The target is nucleoside 2-deoxyribosyltransferase from the Parcubacteria group.

Target sequence: MKSIVICGSQRYKNGIYDFANKLSELGAPLVLTPNFFSHDHLLQKDERERLQDRAYRIRVPAMVYAHFDRMRKAEVCFIYNKDGYLGVNTTLEIGYAHGKGMPIYALERECSTKQGGEICREILFTDIITTPEALIKRLV

Starting minibinder sequence: DEDDEEFERQLYYLIQNIEDLIEAFEDFKEFIEEARKSGEPIDKEELDDFIEEVAFLYRQLMFSIKRLRQ

In silico complex, binder last:
């Protein structure tokens, strides 16, 4: 059974944790998630404004490198792109996973969402897998 | 031997879960030490993020231990 790293936005923190817990219940031997930084008041700000926040400046860069470390420990990458939304960091992580030769599964097609998906991301997906059960079946 | 390889793989994943939890505790400790040094109020959302991460990793550790005991 392969190890799995999940990539996705803190917007979907609870959904990501639920997905990961279900994978572990179904027998996945190692499931890794992002660290999350839940400063809701920053969600509507641009990067220049966010850089005024001390906690953001300190934690977020370290969290980016920490997640690359998690991806190096995993065999499979899963992109939690619910409603077609991904943070900027997840696009970088898709490229990193591709460069490592990791299979990349995603929750949804980029072009099927109401928000503009990006074809440059979808072309790197190995397949679309919508449930933890389906992912486990694929990885058996 | 396939049984030895599977046992070694299970131990490898258990060690990874342990290491991830140790790292999370170290990060949490550093966060608390920074708050003490600065004298500023602890950001409750950031505290909750650390707590939720530790709780998630602990659950992953328990799954790994349960799998090994079977």
């Amino acid at each position: 059974m392969k190890s799995i790293v999940i990539c996705g936005s803190q917007r979907y923190k609870n959904g990501i944790y639920d997905f990961a817990n279900k994978l572990s219940e179904l027998g996945a031997p190692l499931v890794l998630t992002p660290n999350f930084f839940s400063h809701d008041h920053l969600l509507q700000k641009d990067e220049r404004e966010r850089l005024q926040d001390r906690a953001y400046r300190i934690r977020v860069p370290a969290m980016v490198y920490a997640h690359f470390d998690r991806m190096r420990k995993a065999e499979v990458c899963f992109i939690y792109n619910k409603d077609g939304y991904l943070g900027v960091n997840t696009t970088l992580e898709i490229g990193y996973a591709h460069g490592k030769g990791m299979p990349i599964y995603a929750l949804e097609r980029e072009c099927s969402t109401k928000q503009g998906g990006e074809i440059c991301r979808e072309i790197l997906f190995t397949d679309i897998i919508t449930t933890p059960e389906a992912l486990i079946k694929r990885l058996v | 031997d396939e049984d030895d390889e599977e046992f070694e793989r299970q131990l490898y994943y258990l060690i990874q879960n342990i290491e991830d939890l140790i790292e999370a505790f170290e990060d949490f400790k550093e966060f608390i030490e920074e708050a003490r040094k600065s004298g500023e109020p602890i950001d409750k959302e950031e505290l909750d993020d650390f707590i939720e991460e530790v709780a998630f990793l602990y659950r992953q550790l328990m799954f790994s231990i349960k799998r090994l005991r079977q």

All structures and binding effects here are model predictions, not experimental findings.

Does tyrosine in place of the binder's Asn17 enhance binding? Yes, predicted binding improves greatly. On the first helix, asparagine only grazes the target's Leu30, whereas tyrosine rests against it and hydrogen-bonds to the backbone of neighbouring Val31. Pairing a ring with a polar tip probably suits this site, although the binder also shifts, rearranging its salt bridges. This variant becomes the current lead.

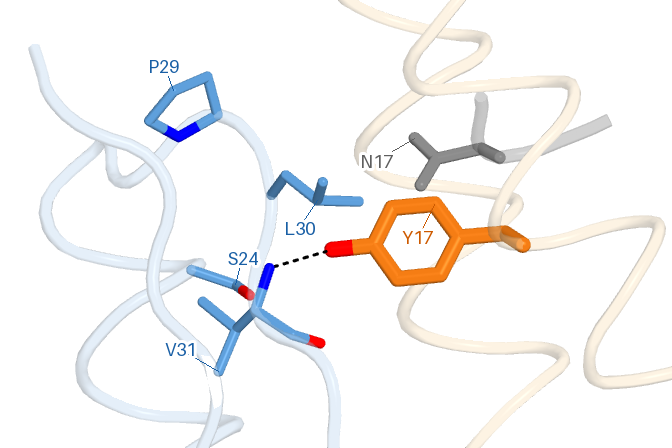
Tyrosine (orange) in place of Asn17 (gray), with the target's Leu30 and Val31 in blue. These views use one predicted model apiece and draw its polar contacts as dashes; the description keeps to bonds found in a majority of the models.

Is arginine in place of the binder's Tyr12 likely to gain or lose affinity? Likely neither. Tyrosine hardly reaches the target's Lys73, and arginine finds no lasting partner, so there seems little to lose here. The lead stays.

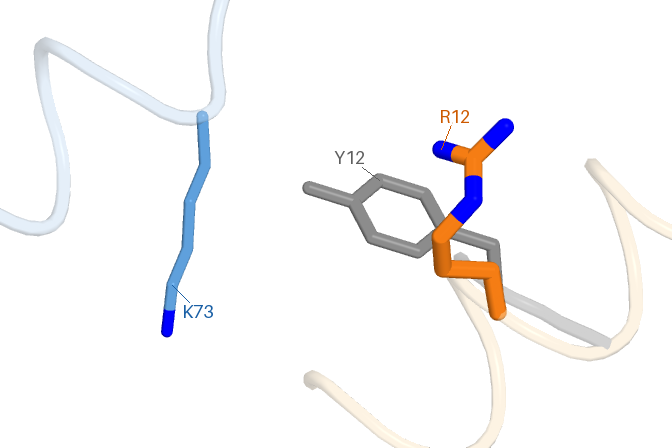
Arginine in place of Tyr12, near the target's Lys73.

How does binding shift, if at all, with asparagine in place of the binder's Gln60? It shifts sharply downward in the prediction. From the second helix, glutamine hydrogen-bonds to the target's Asn21 and Ser24. The shorter asparagine keeps only Ser24, and some contacts elsewhere disappear, suggesting that reach matters. Glutamine stays.

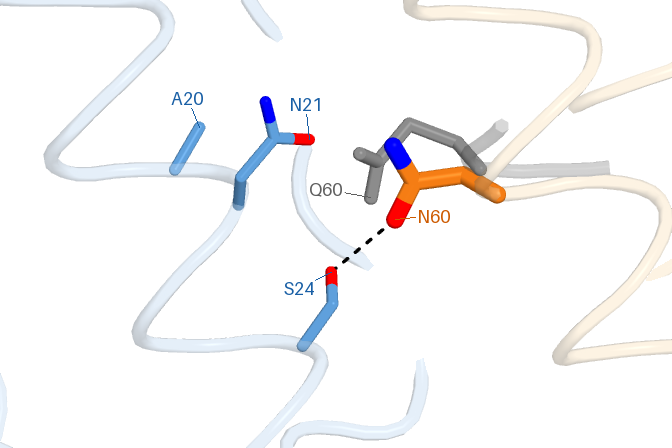
Asparagine in place of Gln60, near the target's Asn21 and Ser24.

What is the effect of leucine in place of the binder's Glu30? Neutral: modelled binding is essentially unaltered. Glutamate only brushes the target's Arg59, and leucine makes no stable contact, so the position appears peripheral. The swap is not kept.

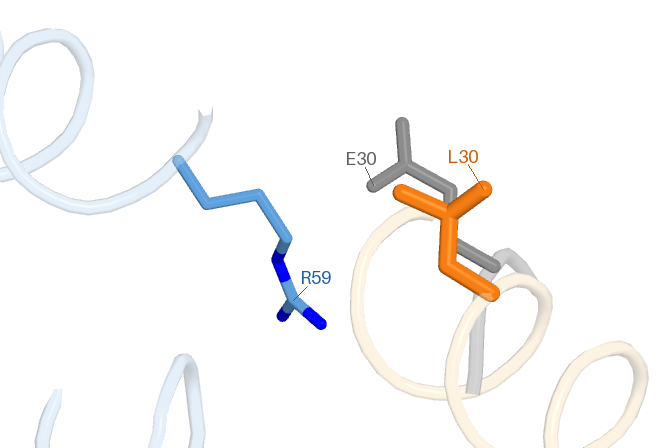
Leucine in place of Glu30, near the target's Arg59.

Does lysine in place of the binder's Arg59 bring stronger binding than the current lead's? No, predicted binding roughly matches it. Both long, positive side chains lie against the target's Asn21 and form a salt bridge with its Glu25. Arginine remains.

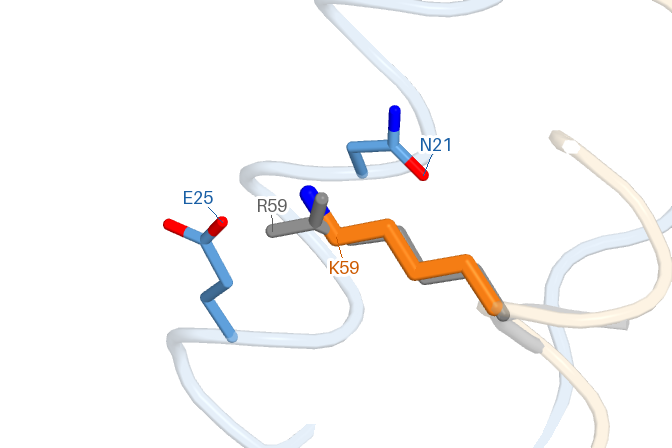
Lysine in place of Arg59, near the target's Asn21 and Glu25.

Do phenylalanine in place of the binder's Tyr12, lysine in place of Glu45 and arginine in place of Phe63 together enhance binding? Yes, predicted binding improves. Phe12 settles against the target's Lys73, and Lys45 pairs with its Asp40, where glutamate had no lasting contact. Arg63 preserves the old ring's packing with the target's Ser24, hydrogen-bonds to Asn21 and forms a salt bridge with Glu25, while the binder's Gln60 lets go of Asn21. Complementary charges plausibly help, but no swap can be credited alone. All three enter the lead.

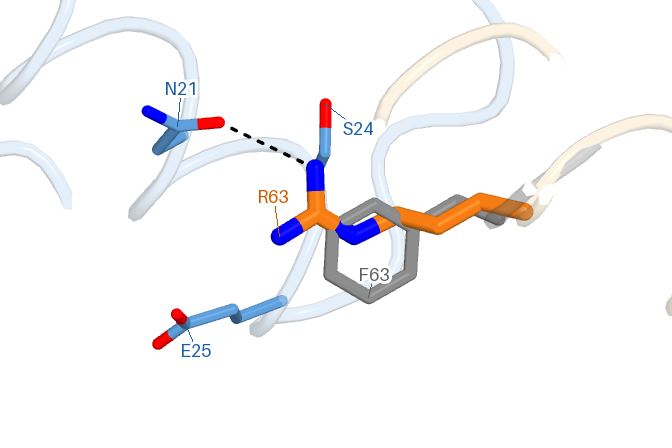
Arginine in place of Phe63, near the target's Asn21, Ser24 and Glu25.

Is tyrosine in place of the binder's Phe56 likely to gain or lose affinity? Likely to lose it. Both rings nestle against the target's Tyr17, Ala20, Asn21 and Thr33, and tyrosine adds a hydrogen bond to its Val31 backbone. The contacts do not explain the loss, though burying a hydroxyl may be costly. Phenylalanine stays.

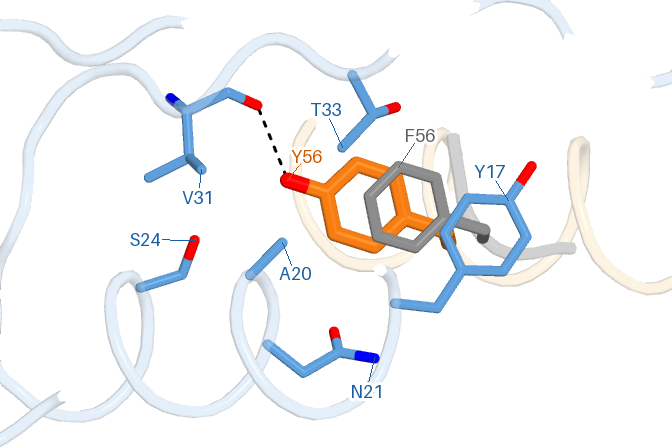
Tyrosine in place of Phe56, near the target's Tyr17, Ala20, Asn21, Val31 and Thr33.

Which way does binding move with tyrosine in place of the binder's Asp27? The model shows no real shift. Aspartate hydrogen-bonds to the target's Asn35 and pairs with its Arg59, while tyrosine leans on both and on Met63. Packing apparently compensates for the lost polar bonds. The lead is unchanged.

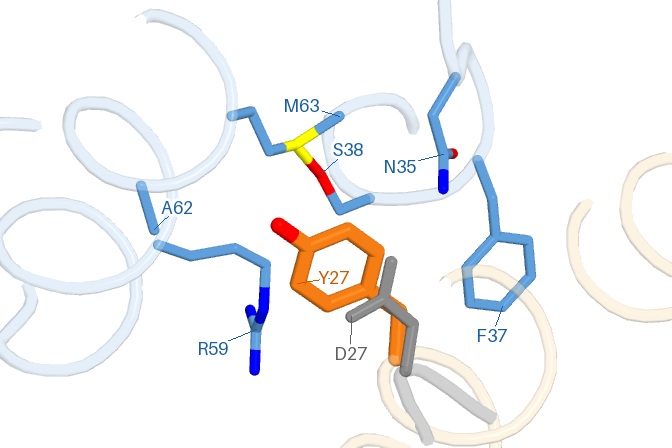
Tyrosine in place of Asp27, near the target's Asn35, Arg59 and Met63.

What is the combined effect of leucine in place of the binder's Tyr17, tyrosine in place of Phe31 and alanine in place of Arg59? Very unfavourable: predicted binding suffers greatly. Leucine still meets the target's Leu30 but cannot hydrogen-bond to its Val31 backbone. Tyr31 keeps the packing against the target's Phe37, and alanine gives up a faint contact with its Asn21. The missing backbone bond is a plausible cause, though it is not isolated. None is kept.

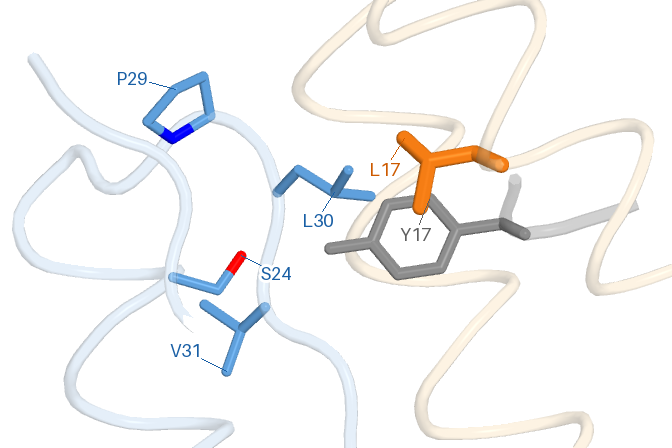
Leucine in place of Tyr17, near the target's Leu30 and Val31.

Does glutamine in place of the binder's Arg59 produce stronger binding? No, computed binding stays level. In the current lead, arginine merely skims the target's Asn21, as does glutamine, so the charge seems dispensable. The lead stands.

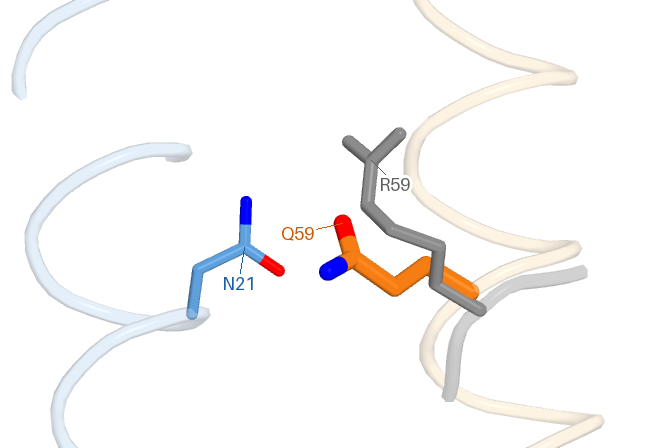
Glutamine in place of Arg59, near the target's Asn21.

Is binding enhanced by glutamate in place of the binder's Gln16, asparagine in place of Asp27 and aspartate in place of Glu53? No, it is predicted to be about the same. Glu16 keeps its packing with the target's Leu30 and Lys73, turning a hydrogen bond to that lysine into a salt bridge. Asn27 trades bonds to the target's Asn35 and Arg59 for contact with Phe37. Asp53 leaves the target's Phe37 backbone for its Lys13 and Tyr17. Gains and losses may cancel, and the set is not adopted.

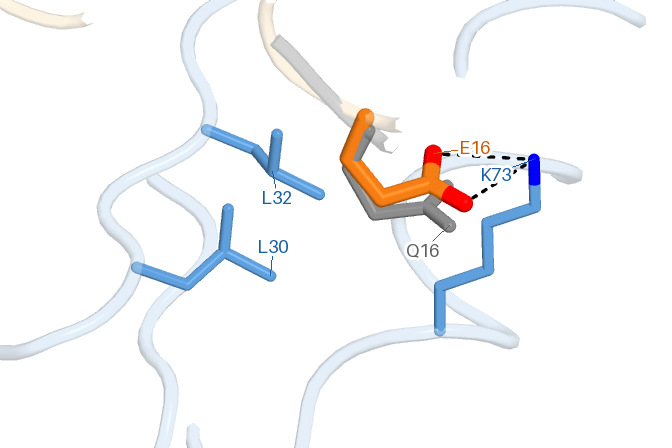
Glutamate in place of Gln16, near the target's Leu30 and Lys73.

Is aspartate in place of the binder's Glu53, on its own, likely to gain or lose affinity? Likely to gain it. Glutamate hydrogen-bonds to the target's Phe37 backbone, whereas aspartate forms a salt bridge with its Lys13 and a hydrogen bond with its Tyr17. The shorter acid seems better placed, and the accompanying swaps may have masked that benefit before. This variant becomes the current lead.

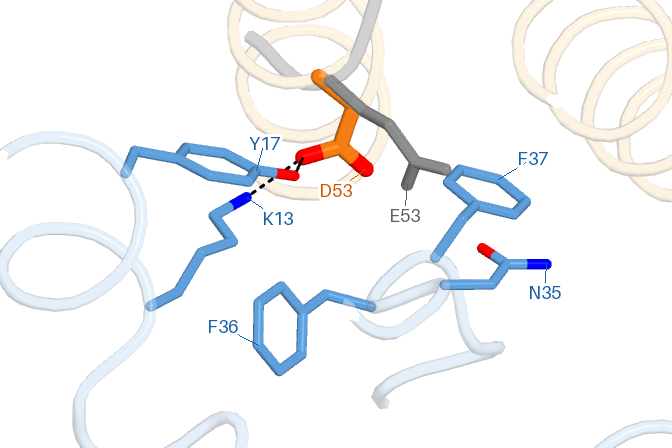
Aspartate in place of Glu53, near the target's Lys13, Tyr17 and Phe37.

How does binding shift with tyrosine in place of the binder's Phe12, tryptophan in place of Glu34 and valine in place of Asp49? The predicted shift is downward. Tyr12 loosens contact with the target's Lys73, and Trp34 exchanges a hydrogen bond to its His39 for packing against His41. Valine touches the target's Phe37 and escapes the like charge of Asp40, but forfeits a salt bridge with Lys13. The lost polar bonds may matter, though the causes cannot be separated. The lead stays.

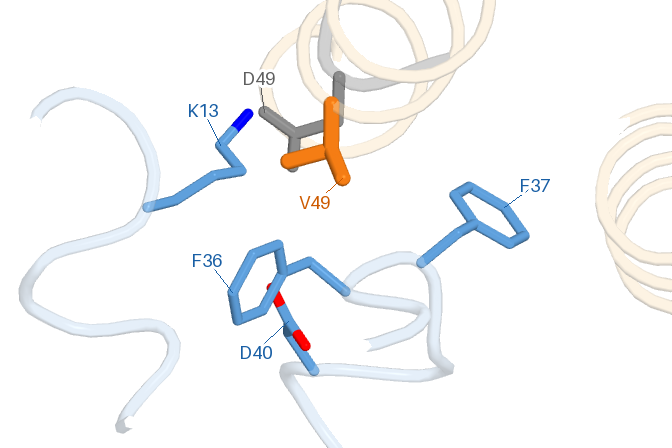
Valine in place of Asp49, near the target's Lys13, Phe37 and Asp40.

What follows from aspartate in place of the binder's Glu34, with glutamine in place of both Glu46 and Arg67? The predicted effect is neutral. Asp34 loses the bond to the target's His39, and Gln67 abandons backbone bonds to its Ser24, Ala28 and Pro29. Gln46 removes a negative charge near the target's Asp40. That relief may offset the losses, or these contacts may matter little. None is carried forward.

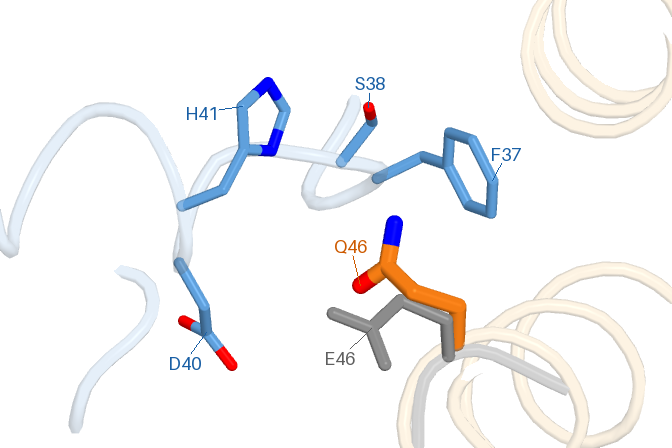
Glutamine in place of Glu46, near the target's Phe37, Ser38 and Asp40.

Does asparagine in place of the binder's Phe56 bring stronger binding? No, modelled binding weakens. The small, polar side chain still touches the target's Tyr17 but loses Ala20, Asn21 and Thr33, probably leaving the site underfilled. Phenylalanine remains.

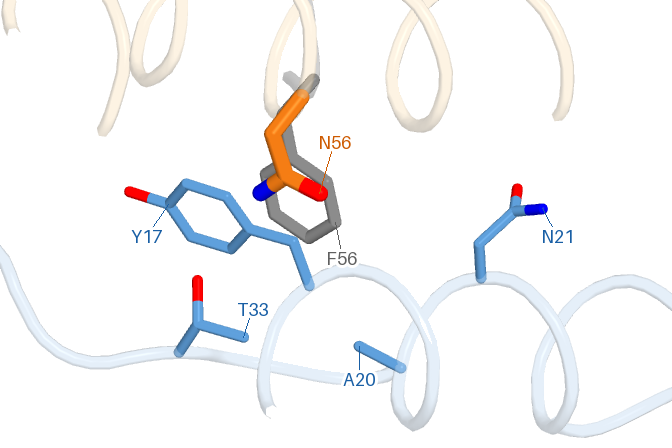
Asparagine in place of Phe56, near the target's Tyr17, Ala20, Asn21 and Thr33.

Do arginine in place of the binder's Phe31, glutamate in place of Asp49 and leucine in place of Phe56 enhance binding? No, they greatly reduce it in the prediction. Arg31 keeps the target's Phe37 but moves from His39 to His41. Glu49 loses the salt bridge to the target's Lys13 while staying near its negative Asp40. Leucine retains the target's Tyr17 and Asn21 but misses Ala20 and Thr33. Any of these could contribute, and all are dropped.

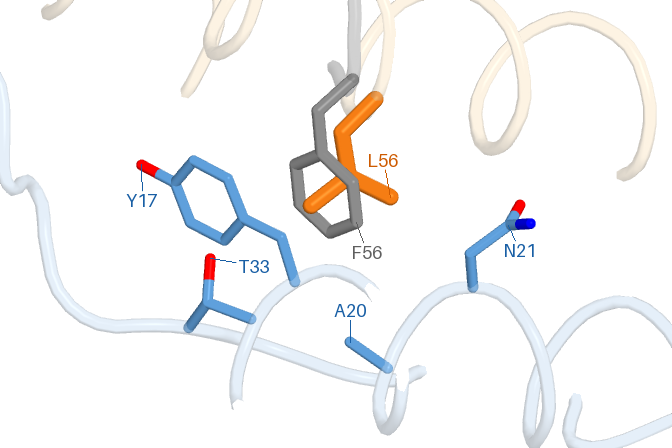
Leucine in place of Phe56, near the target's Tyr17, Ala20, Asn21 and Thr33.

Is phenylalanine in place of the binder's Asp20 likely to gain or lose affinity? Likely to lose a great deal. The ring lies against the target's Leu32 and Arg70 but sacrifices the salt bridge to that arginine. The binder's Asp53 also parts from the target's Lys13, suggesting that the bulk disturbs the wider fit. Aspartate stays.

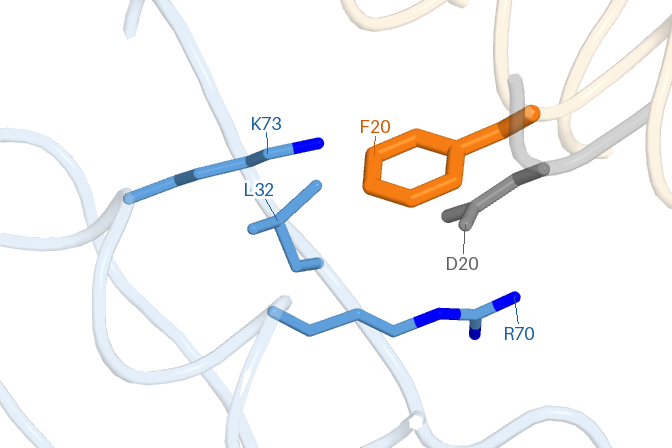
Phenylalanine in place of Asp20, near the target's Leu32 and Arg70.

The best design overall carries Phe12, Tyr17, Lys45, Asp53 and Arg63. It is predicted to bind far better than the start, with a confidently modelled interface.

Final sequence: DEDDEEFERQLFYLIQYIEDLIEAFEDFKEFIEEARKSGEPIDKKELDDFIEDVAFLYRQLMRSIKRLRQ

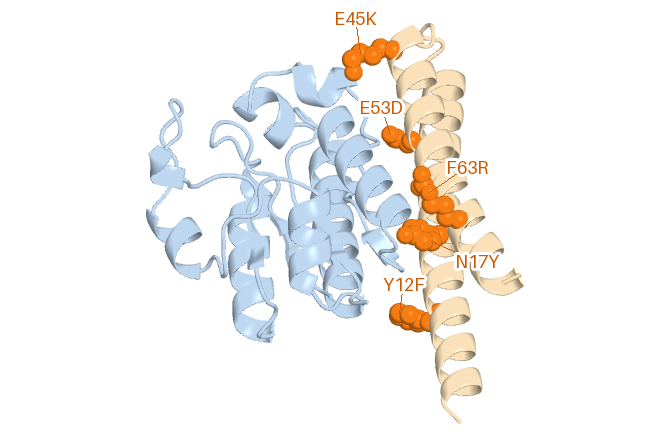
The final complex, with the target pale blue, the binder pale orange and side chains that differ from the start as orange spheres.

On the binder's first helix, the predictions favour tyrosine at 17, meeting the target's Leu30 and Val31 backbone, and aspartate at 20, facing its Arg70. On the second, they favour aspartate at 53 for the target's Lys13 and Tyr17, phenylalanine at 56 to fill the site around its Ala20 and Thr33, and glutamine at 60 beside its Ser24. Phe12, Lys45 and Arg63 are supported as a group, and the binder's Asp49 seems worth keeping, though it is never changed alone. Binder positions 27, 30 and 59 tolerate the single swaps tried. The predictions argue against a bulky ring at 20, a shorter amide at 60, and either a smaller side chain or an added hydroxyl at 56.